The target is the ribosomal silencing factor RsfS from Bacteroidota.

Target sequence: MITHDLRVMADAMLDKKAQNVIDIDLRPLGTAITDHFMICNADSTTNVNAIADNVIKMMREEGRKPIRTQGMENNFWIILDYGDIVAHIFLTEYREFYRLEDLWADAPHKEYKPRRVPKTKKTVTDAE

Starting nanobody, numbered sequentially along the chain: DVQLVESGGGLVQAGGSLRLSCAASGFTFSSYAMYWGRQAPGKGREWVSGISRRGRNTAYASSVKGRFTISRDNAKNTLYLQMNNLKPEDTALYYCARVDPLRGPDSDYWGQGTQVTVSS

In silico complex, binder last:
């Protein structure tokens, strides 16, 4: 189910602190490109790579693997193509350079935000 | 074979205007978003303007917004850049490129470019 897969992908991105996680729904445009772009960015190539690895891992747990991957050798712009969903994981300056969301601004956009973090108990040392 | 051929550059005085053209062949032009970039001597490439595949959405670098207008004619497979109120800092080699969101930057095709020189 595409809505579930989009949520899984977004969660994988957010777990590695991806910024500005958005879905662009291309279906209303009648294009043959794909059904969805899922776009995010990070400020380092190390973090871009970590996001991509986590997306691949979590999507594989849902029984899906990418048809095609690109950009993993330098981590400036990683593309993970699942057929109906194409993930775009950018180093921030590359997202600003290509401006994909501006070029597809006439398609519906949805932003994904982190889910609520469970309370963390702090360990208190009782010196008394 | 994908080809992009830029034209319309030249020497112009500051405050003048030029219209650049980019003739496209070897691919379905109307299926791709397009952009103009430029490269000044001793500098890296700078994104100038982009346009969606049907022309409904446009975007501009802040340095050119209000002075440059991107457009396209899908029936003629041609991309345009109208440049008004030109400044010496606009001097650069201008090139067009297509955006391929399925293959990323390695699949971007660049033309040879057209030189714009703005004199004081």
């Amino acid at each position: 189910m595409i809505t579930h897969d989009l949520r899984v992908m977004a969660d994988a991105m957010l777990d590695k602190k991806a910024q500005n996680v958005i879905d662009i729904d291309l279906r209303p445009l009648g294009t043959a490109i794909t059904d969805h772009f899922m776009i995010c960015n990070a400020d380092s190539t190390t973090n871009v790579n970590a996001i991509a690895d986590n997306v691949i891992k979590m999507m594989r747990e849902e029984g899906r693997k990418p048809i095609r991957t690109q950009g993993m050798e330098n981590n400036f712009w990683i593309i993970l193509d699942y057929g109906d969903i194409v993930a775009h994981i950018f180093l921030t300056e590359y997202r600003e350079f290509y401006r994909l969301e501006d070029l597809w601004a006439d398609a519906p956009h949805k932003e994904y935000k982190p889910r609520r973090v469970p309370k963390t108990k702090k360990t208190v040392t009782d010196a008394e | 074979d994908v080809q992009l051929v830029e034209s319309g550059g030249g020497l112009v005085q500051a405050g003048g205007s030029l219209r650049l053209s980019c003739a496209a062949s070897g691919f379905t032009f109307s299926s791709y978003a397009m952009y103009w970039g430029r490269q000044a001597p001793g500098k890296g490439r700078e994104w100038v303007s982009g346009i969606s595949r049907r022309g409904r959405n446009t975007a501009y670098a802040s340095s050119v917004k209000g002075r440059f207008t991107i457009s396209r004619d899908n029936a003629k497979n041609t991309l345009y850049l109208q440049m008004n109120n030109l400044k010496p800092e606009d001097t650069a080699l201008y090139y067009c490129a297509r955006v391929d969101p399925l293959r990323g930057p390695d699949s971007d095709y660049w033309g040879q470019g057209t030189q714009v020189t703005v004199s004081s």

None of these binders has been made or assayed, and all structures and binding effects are predictions.

Step 1, A33D/R53Y/L102G, is flagged for a predicted loss of affinity against the starting design, which remains the baseline. In that design, the binder's Ala33 in CDR1 rests on target Leu103, Arg53 in CDR2 grazes target Leu29 and Thr31, and Leu102 in CDR3 lies against target Ile33 and Val86. The variant cannot be placed reliably, so its contacts are unknown. Putting a charge beside a leucine and removing a hydrophobic side chain could each be costly.

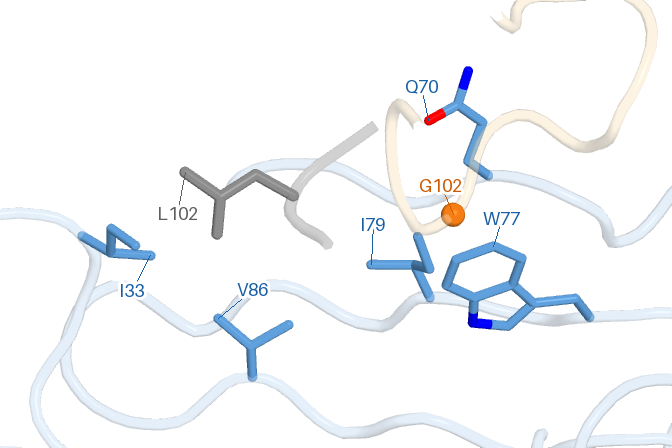
L102G overlaid on the baseline pose near target Ile33 and Val86, with the old side chain in gray, the new in orange and target residues in blue. Dashes in these pictures mark polar contacts in a single prediction; the discussion ignores those that don't recur across predictions.

In step 2, N57H/G104F is predicted to be highly detrimental to binding, and it is set aside. The baseline's Asn57 in CDR2 hydrogen-bonds to target Asp106, while Gly104 in CDR3 just reaches target Trp77 and Ile79. No dependable complex emerges for the variant. One possibility is that a phenyl ring cannot fit where glycine lets the loop pass close to the target.

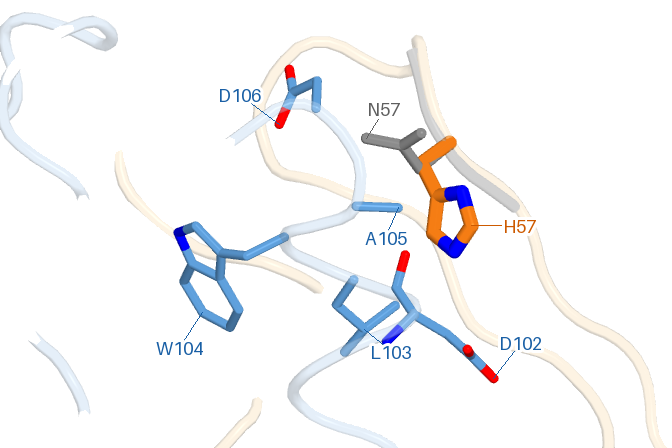
N57H overlaid on the baseline pose, beside target residues Asp102 through Asp106.

The Y35S/R54L/R103L variant of step 3 shows poorer computed binding and is dropped. Beforehand, the binder's Tyr35 in CDR1 brushes target Phe97 and Tyr98, Arg54 in CDR2 has no lasting partner, and Arg103 in CDR3 sits near the like charge of target Arg68. Removing that repulsion might be expected to help, but the variant's binding mode is uncertain, and these sparse contacts do not explain the loss.

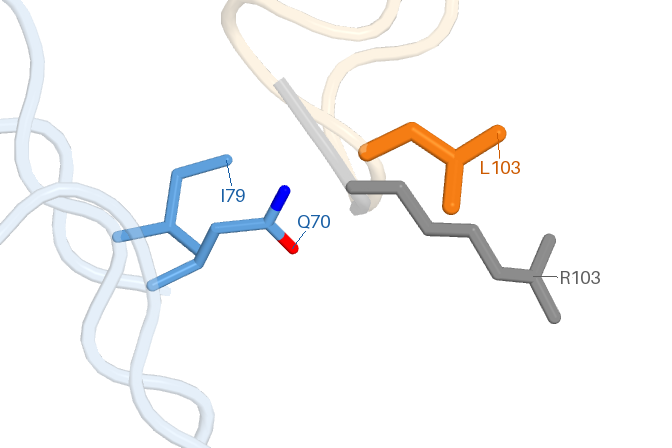
R103L, with target Gln70 and Ile79.

The takeaway for step 4, G50D/D108I, is that predicted binding holds about steady. The binder's Gly50 in CDR2 only skims target Leu103, whereas Asp50 presses against it and forms a salt bridge with target Arg99. In CDR3, Ile108 turns a light touch on target Tyr98 into closer packing. Elsewhere, binder Tyr35 gains a hydrogen bond to the backbone of target Tyr98 and contact with Leu103, and the backbone of binder Leu102 bonds to target Arg68. The cost of stripping water from the new aspartate may offset these additions. Neither replacement is kept.

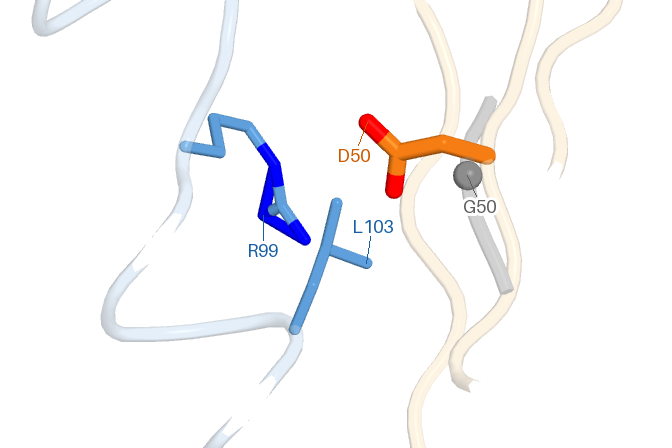
G50D, with target Arg99 and Leu103.

Under R53F/L102I/D106I, in step 5, interaction with the target is expected to be disfavoured, so the baseline stands. The binder gives up Arg53 near target Leu29 and Thr31, changes the branching of the side chain facing target Ile33 and Val86, and loses the CDR3 Asp106 that lies uncomfortably near target Glu73. The prediction yields no trustworthy arrangement, leaving the cause open. Added hydrophobicity alone is evidently not enough.

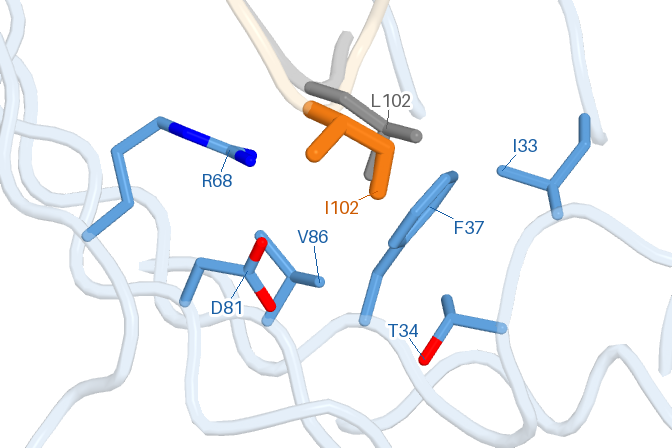
L102I, with target Ile33, Phe37 and Val86 among its neighbours.

Step 6, A33I/Y35F/P105M, is flagged for a predicted gain in affinity and becomes the baseline. The binder's Ile33 keeps alanine's contact with target Leu103 and extends to Trp104. Phe35 settles against target Tyr98, which the tyrosine only brushed. In CDR3, Pro105 lay on target Trp77 and Tyr98, and the longer, flexible Met105 reaches Phe76 and Tyr94 as well. Binder Pro101 also picks up target Leu100. All three replacements appear to fit nonpolar side chains more fully to an aromatic and aliphatic surface, though their shares of the gain cannot be separated.

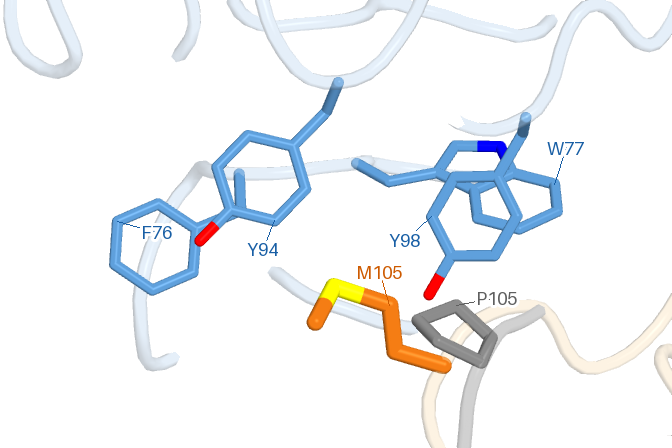
P105M, with target Phe76, Trp77, Tyr94 and Tyr98.

In step 7, R103Y/G104Y/D106A is predicted to be strongly detrimental relative to the new baseline, and it is discarded. The binder's Arg103 had been lightly touching target Gln70 and Ile79, Gly104 lay at the edge of target Trp77 and Ile79, and Asp106 was still near target Glu73. The variant has no well-defined placement. As in step 2, a large loss accompanies an aromatic ring at binder position 104, suggesting that the loop needs glycine's small size or backbone freedom.

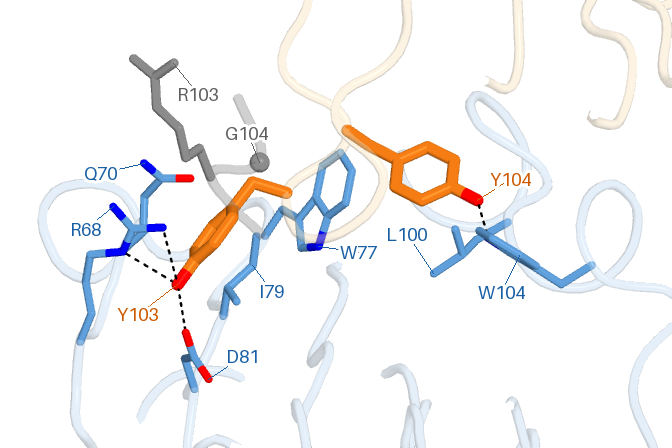
R103Y/G104Y, with target Arg68, Gln70, Trp77 and Ile79 among the residues drawn.

The R53Y/P101K/L102G variant of step 8 shows much poorer modelled binding and is not retained. In the baseline, binder Arg53 hydrogen-bonds to the backbone of target Thr31 and leans on target Ile33. In CDR3, Pro101 sits against target Phe37 and Leu100, and Leu102 against target Ile33 and Val86. The new contacts cannot be read with confidence, but lysine would bring a charge to a nonpolar patch while glycine leaves the adjoining one uncovered.

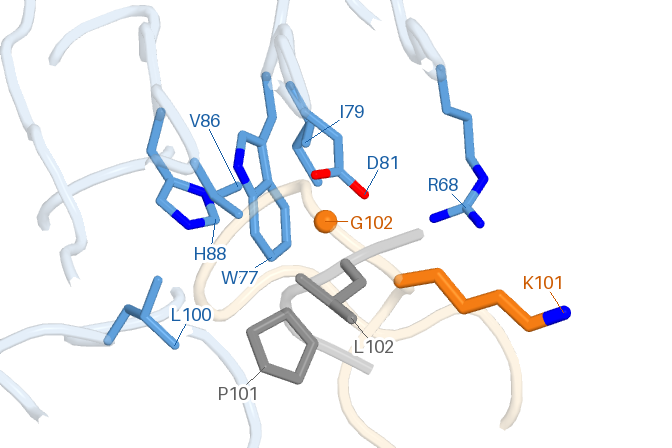
P101K/L102G overlaid on the baseline pose, near target Trp77, Val86, His88 and Leu100.

For step 9, S52G/L102R/R103D, the upshot is that predicted binding barely moves. Binder position 52 in CDR2 grazes target Leu103 as either serine or glycine. Arg102 trades leucine's nonpolar contacts for a salt bridge with target Asp81 and hydrogen bonds to the backbone of target Ile33 and Gly83. Asp103 pairs with target Arg68, replacing arginine's faint contacts, and binder Arg54 gains a bond to the backbone of target Gly30. Matched charges thus seem able to substitute for hydrophobic packing here without surpassing it. The baseline is unchanged.

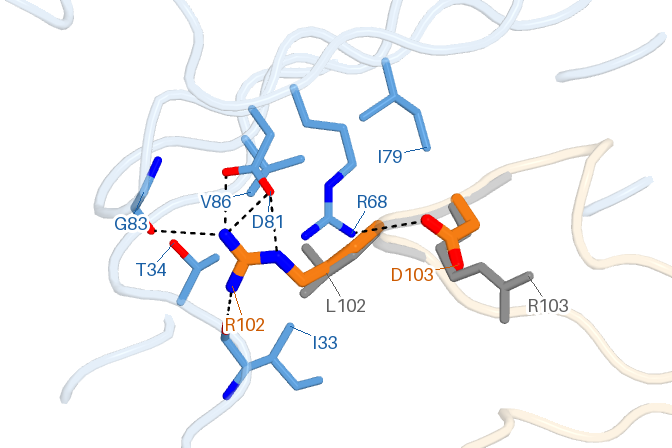
L102R/R103D, with target Ile33, Arg68, Asp81 and Gly83.

With N57L/P101N, in step 10, interaction is expected to be heavily disfavoured, and the pair is rejected. The baseline's Asn57 rests on target Leu103 and hydrogen-bonds to its backbone, a bond that a leucine side chain cannot make. Asn101 would put a polar amide where the rigid proline ring meets target Phe37 and Leu100. Either change could matter, and there is no reliable model of the complex to distinguish them.

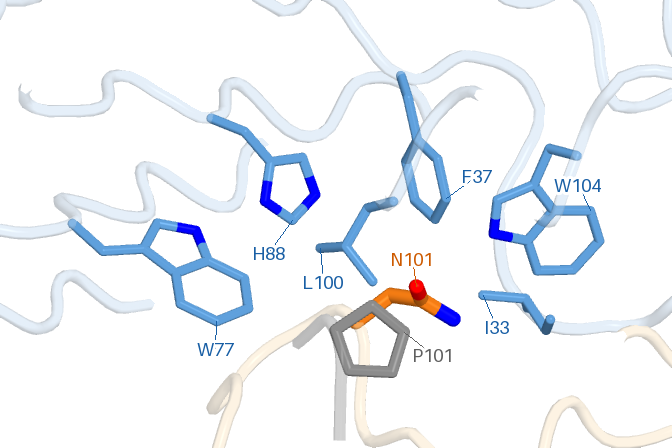
P101N, with target Phe37, His88, Leu100 and Trp104.

Step 11, R53K/M105P, is flagged for a predicted drop in affinity and goes no further. The binder's Lys53 loses arginine's hydrogen bond to target Thr31 and scarcely reaches target Ile33. Pro105 retains target Trp77 but gives up packing with Phe76, Tyr94 and Tyr98. Binder Pro101 also loses target Leu100, although the backbone of binder Leu102 gains a bond to target Arg68. Reduced coverage of the aromatic patch is a plausible contributor.

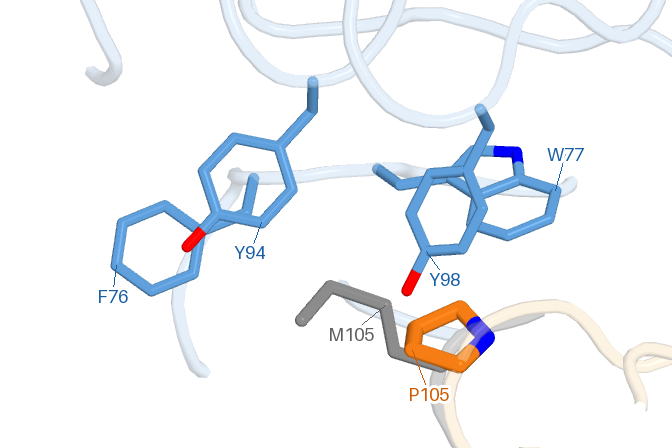
M105P, with target Phe76, Trp77, Tyr94 and Tyr98.

In step 12, S52D/D106S is predicted to be beneficial for binding, and both replacements enter the baseline. The binder's Asp52 remains peripheral, adding a faint touch on target Trp104 to serine's on Leu103. Ser106 lightly meets target Gln70 and no longer holds a negative charge near target Glu73. Since no substantial contact is added, relief of repulsion is a reasonable explanation, although D106S is not examined alone.

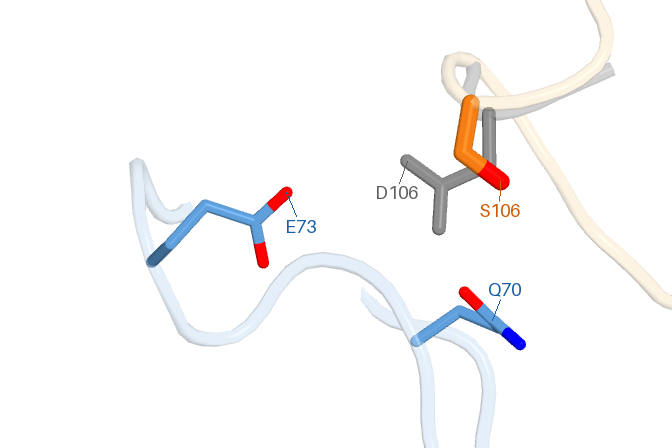
D106S, with target Gln70 and Glu73.

The G50F/I51V/M105G variant of step 13 shows far poorer computed binding and is abandoned. The binder's Phe50 gains packing against target Tyr98 and Leu100, and Val51 in CDR2, like isoleucine before it, hardly meets target Leu103. Gly105, however, keeps only glancing contact with target Trp77 and Tyr98. The bond from binder Arg53 to target Thr31 disappears, as does the contact of binder Pro101 with target Leu100. Vacating the aromatic patch probably costs much, and the new ring may also displace neighbouring loops.

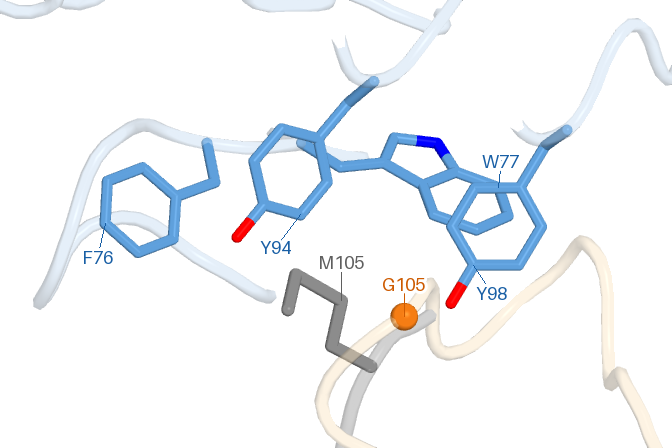
M105G, with target Phe76, Trp77, Tyr94 and Tyr98.

The takeaway for step 14, R56K/M105T, is that predicted binding deteriorates, leaving the baseline in place. The binder's Arg56 in CDR2 brushes target Leu29, while Lys56 finds no consistent partner. Thr105 still lies against target Trp77, Tyr94 and Tyr98 but falls short of Phe76. A shorter, more polar side chain may suit these rings less well than methionine does.

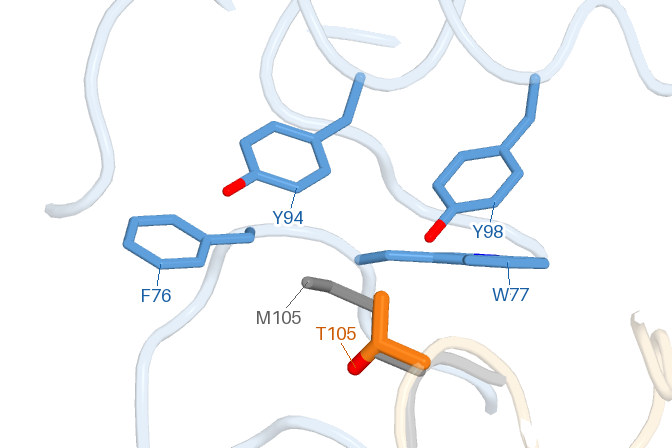
M105T, with target Phe76, Trp77, Tyr94 and Tyr98.

Under R56N/P101T, in step 15, interaction is expected to be disfavoured, and neither replacement is adopted. The binder's Asn56 loses the light contact with target Leu29, and Arg53 loses its bond to the backbone of target Thr31. Thr101 meets target Phe37 and Leu100 just as proline does. If position 101 contributes to the loss, the reason may be proline's restraint of the loop's shape.

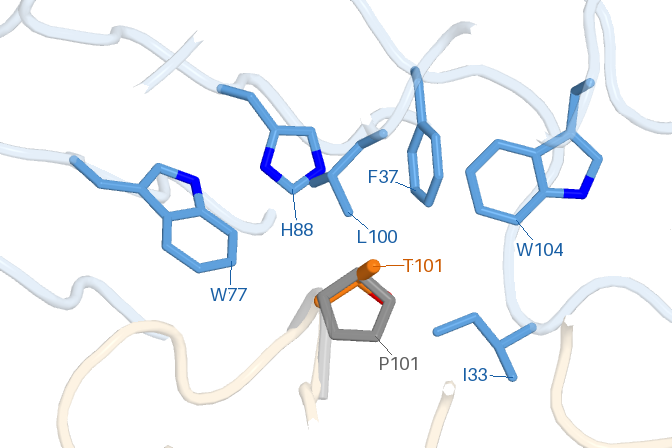
P101T, with target Phe37, His88, Leu100 and Trp104.

Step 16, R56G/M105P, is flagged for a predicted loss of affinity and is also left behind. The binder's Gly56 has no stable contact, and Pro105 again packs against only Trp77 of the target's aromatic patch. This agrees with step 11. Yet every variant lacking binder Arg56 has also fared worse, so that arginine may matter more than its slight contact suggests.

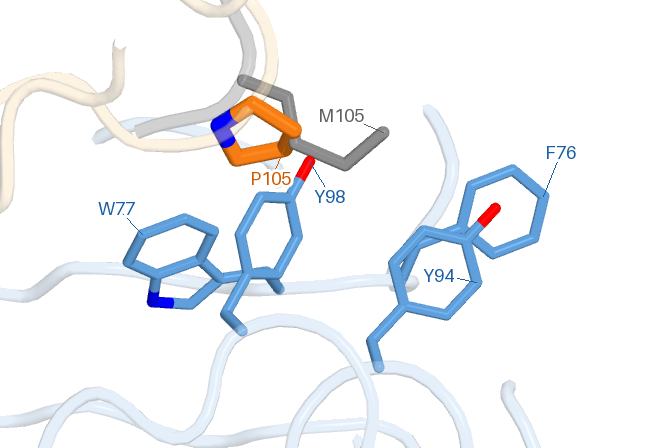
M105P, beside target Phe76, Trp77, Tyr94 and Tyr98.

In step 17, R53G/N57Y is predicted to benefit binding, and the pair is carried forward. The binder's Gly53 surrenders arginine's hydrogen bond to target Thr31 and its packing on target Ile33. Asn57 had by now only marginal contact with target Leu29, Leu103 and Trp104, whereas Tyr57 lies firmly against Leu29 and Trp104 and hydrogen-bonds to the backbone of Leu29. A ring tipped with a hydroxyl appears to repay what the arginine provided, and glycine may help make room for it.

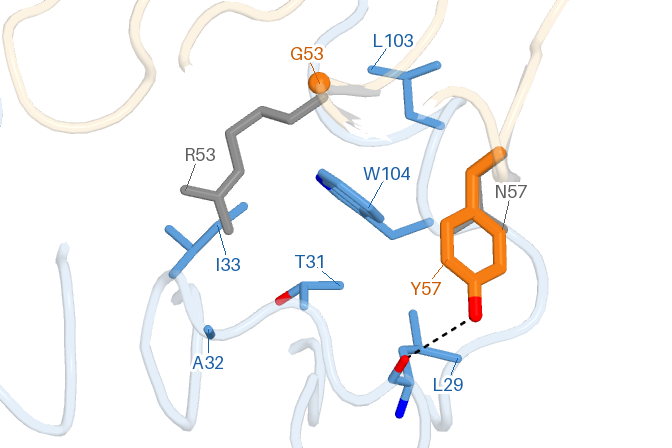
R53G/N57Y, with target Leu29, Thr31, Ile33 and Trp104.

The best design overall is therefore A33I/Y35F/S52D/R53G/N57Y/P105M/D106S. It has a confidently modelled interface and is predicted to bind far better than the starting nanobody.

Final sequence: DVQLVESGGGLVQAGGSLRLSCAASGFTFSSYIMFWGRQAPGKGREWVSGIDGRGRYTAYASSVKGRFTISRDNAKNTLYLQMNNLKPEDTALYYCARVDPLRGMSSDYWGQGTQVTVSS

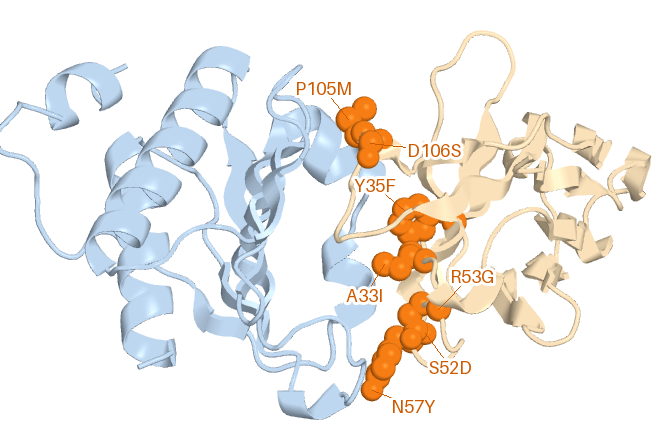
The whole final complex, with the target in pale blue, the binder in pale orange and side chains that differ from the start as orange spheres.

The predictions favour a binder that closely covers the nonpolar surface of RsfS. On the target's aromatic patch of Phe76, Trp77, Tyr94 and Tyr98, they favour a long, flexible hydrophobic residue such as the binder's Met105, supported by Phe35, Val99 and a hydrogen bond from Asp108. Around target Leu29, Leu103 and Trp104, they favour an aliphatic side chain at binder position 33 and a tyrosine at 57, with Ala59 alongside. Binder Pro101 suits target Phe37 and Leu100, and binder Leu102 suits target Ile33 and Val86, though matched charges at 102 and 103 do about as well. The binder's framework completes the interface, with Arg45 and Trp110 on target Phe97 and Trp47 on target Arg99.

Because the replacements come in groups, rules for single positions remain inferences. Within that limit, the predictions favour keeping binder Arg56 and placing a small neutral residue at 106, near target Glu73. They weigh against aromatic rings at binder position 104, replacing Pro101, cutting Leu102 back to glycine and shortening Met105.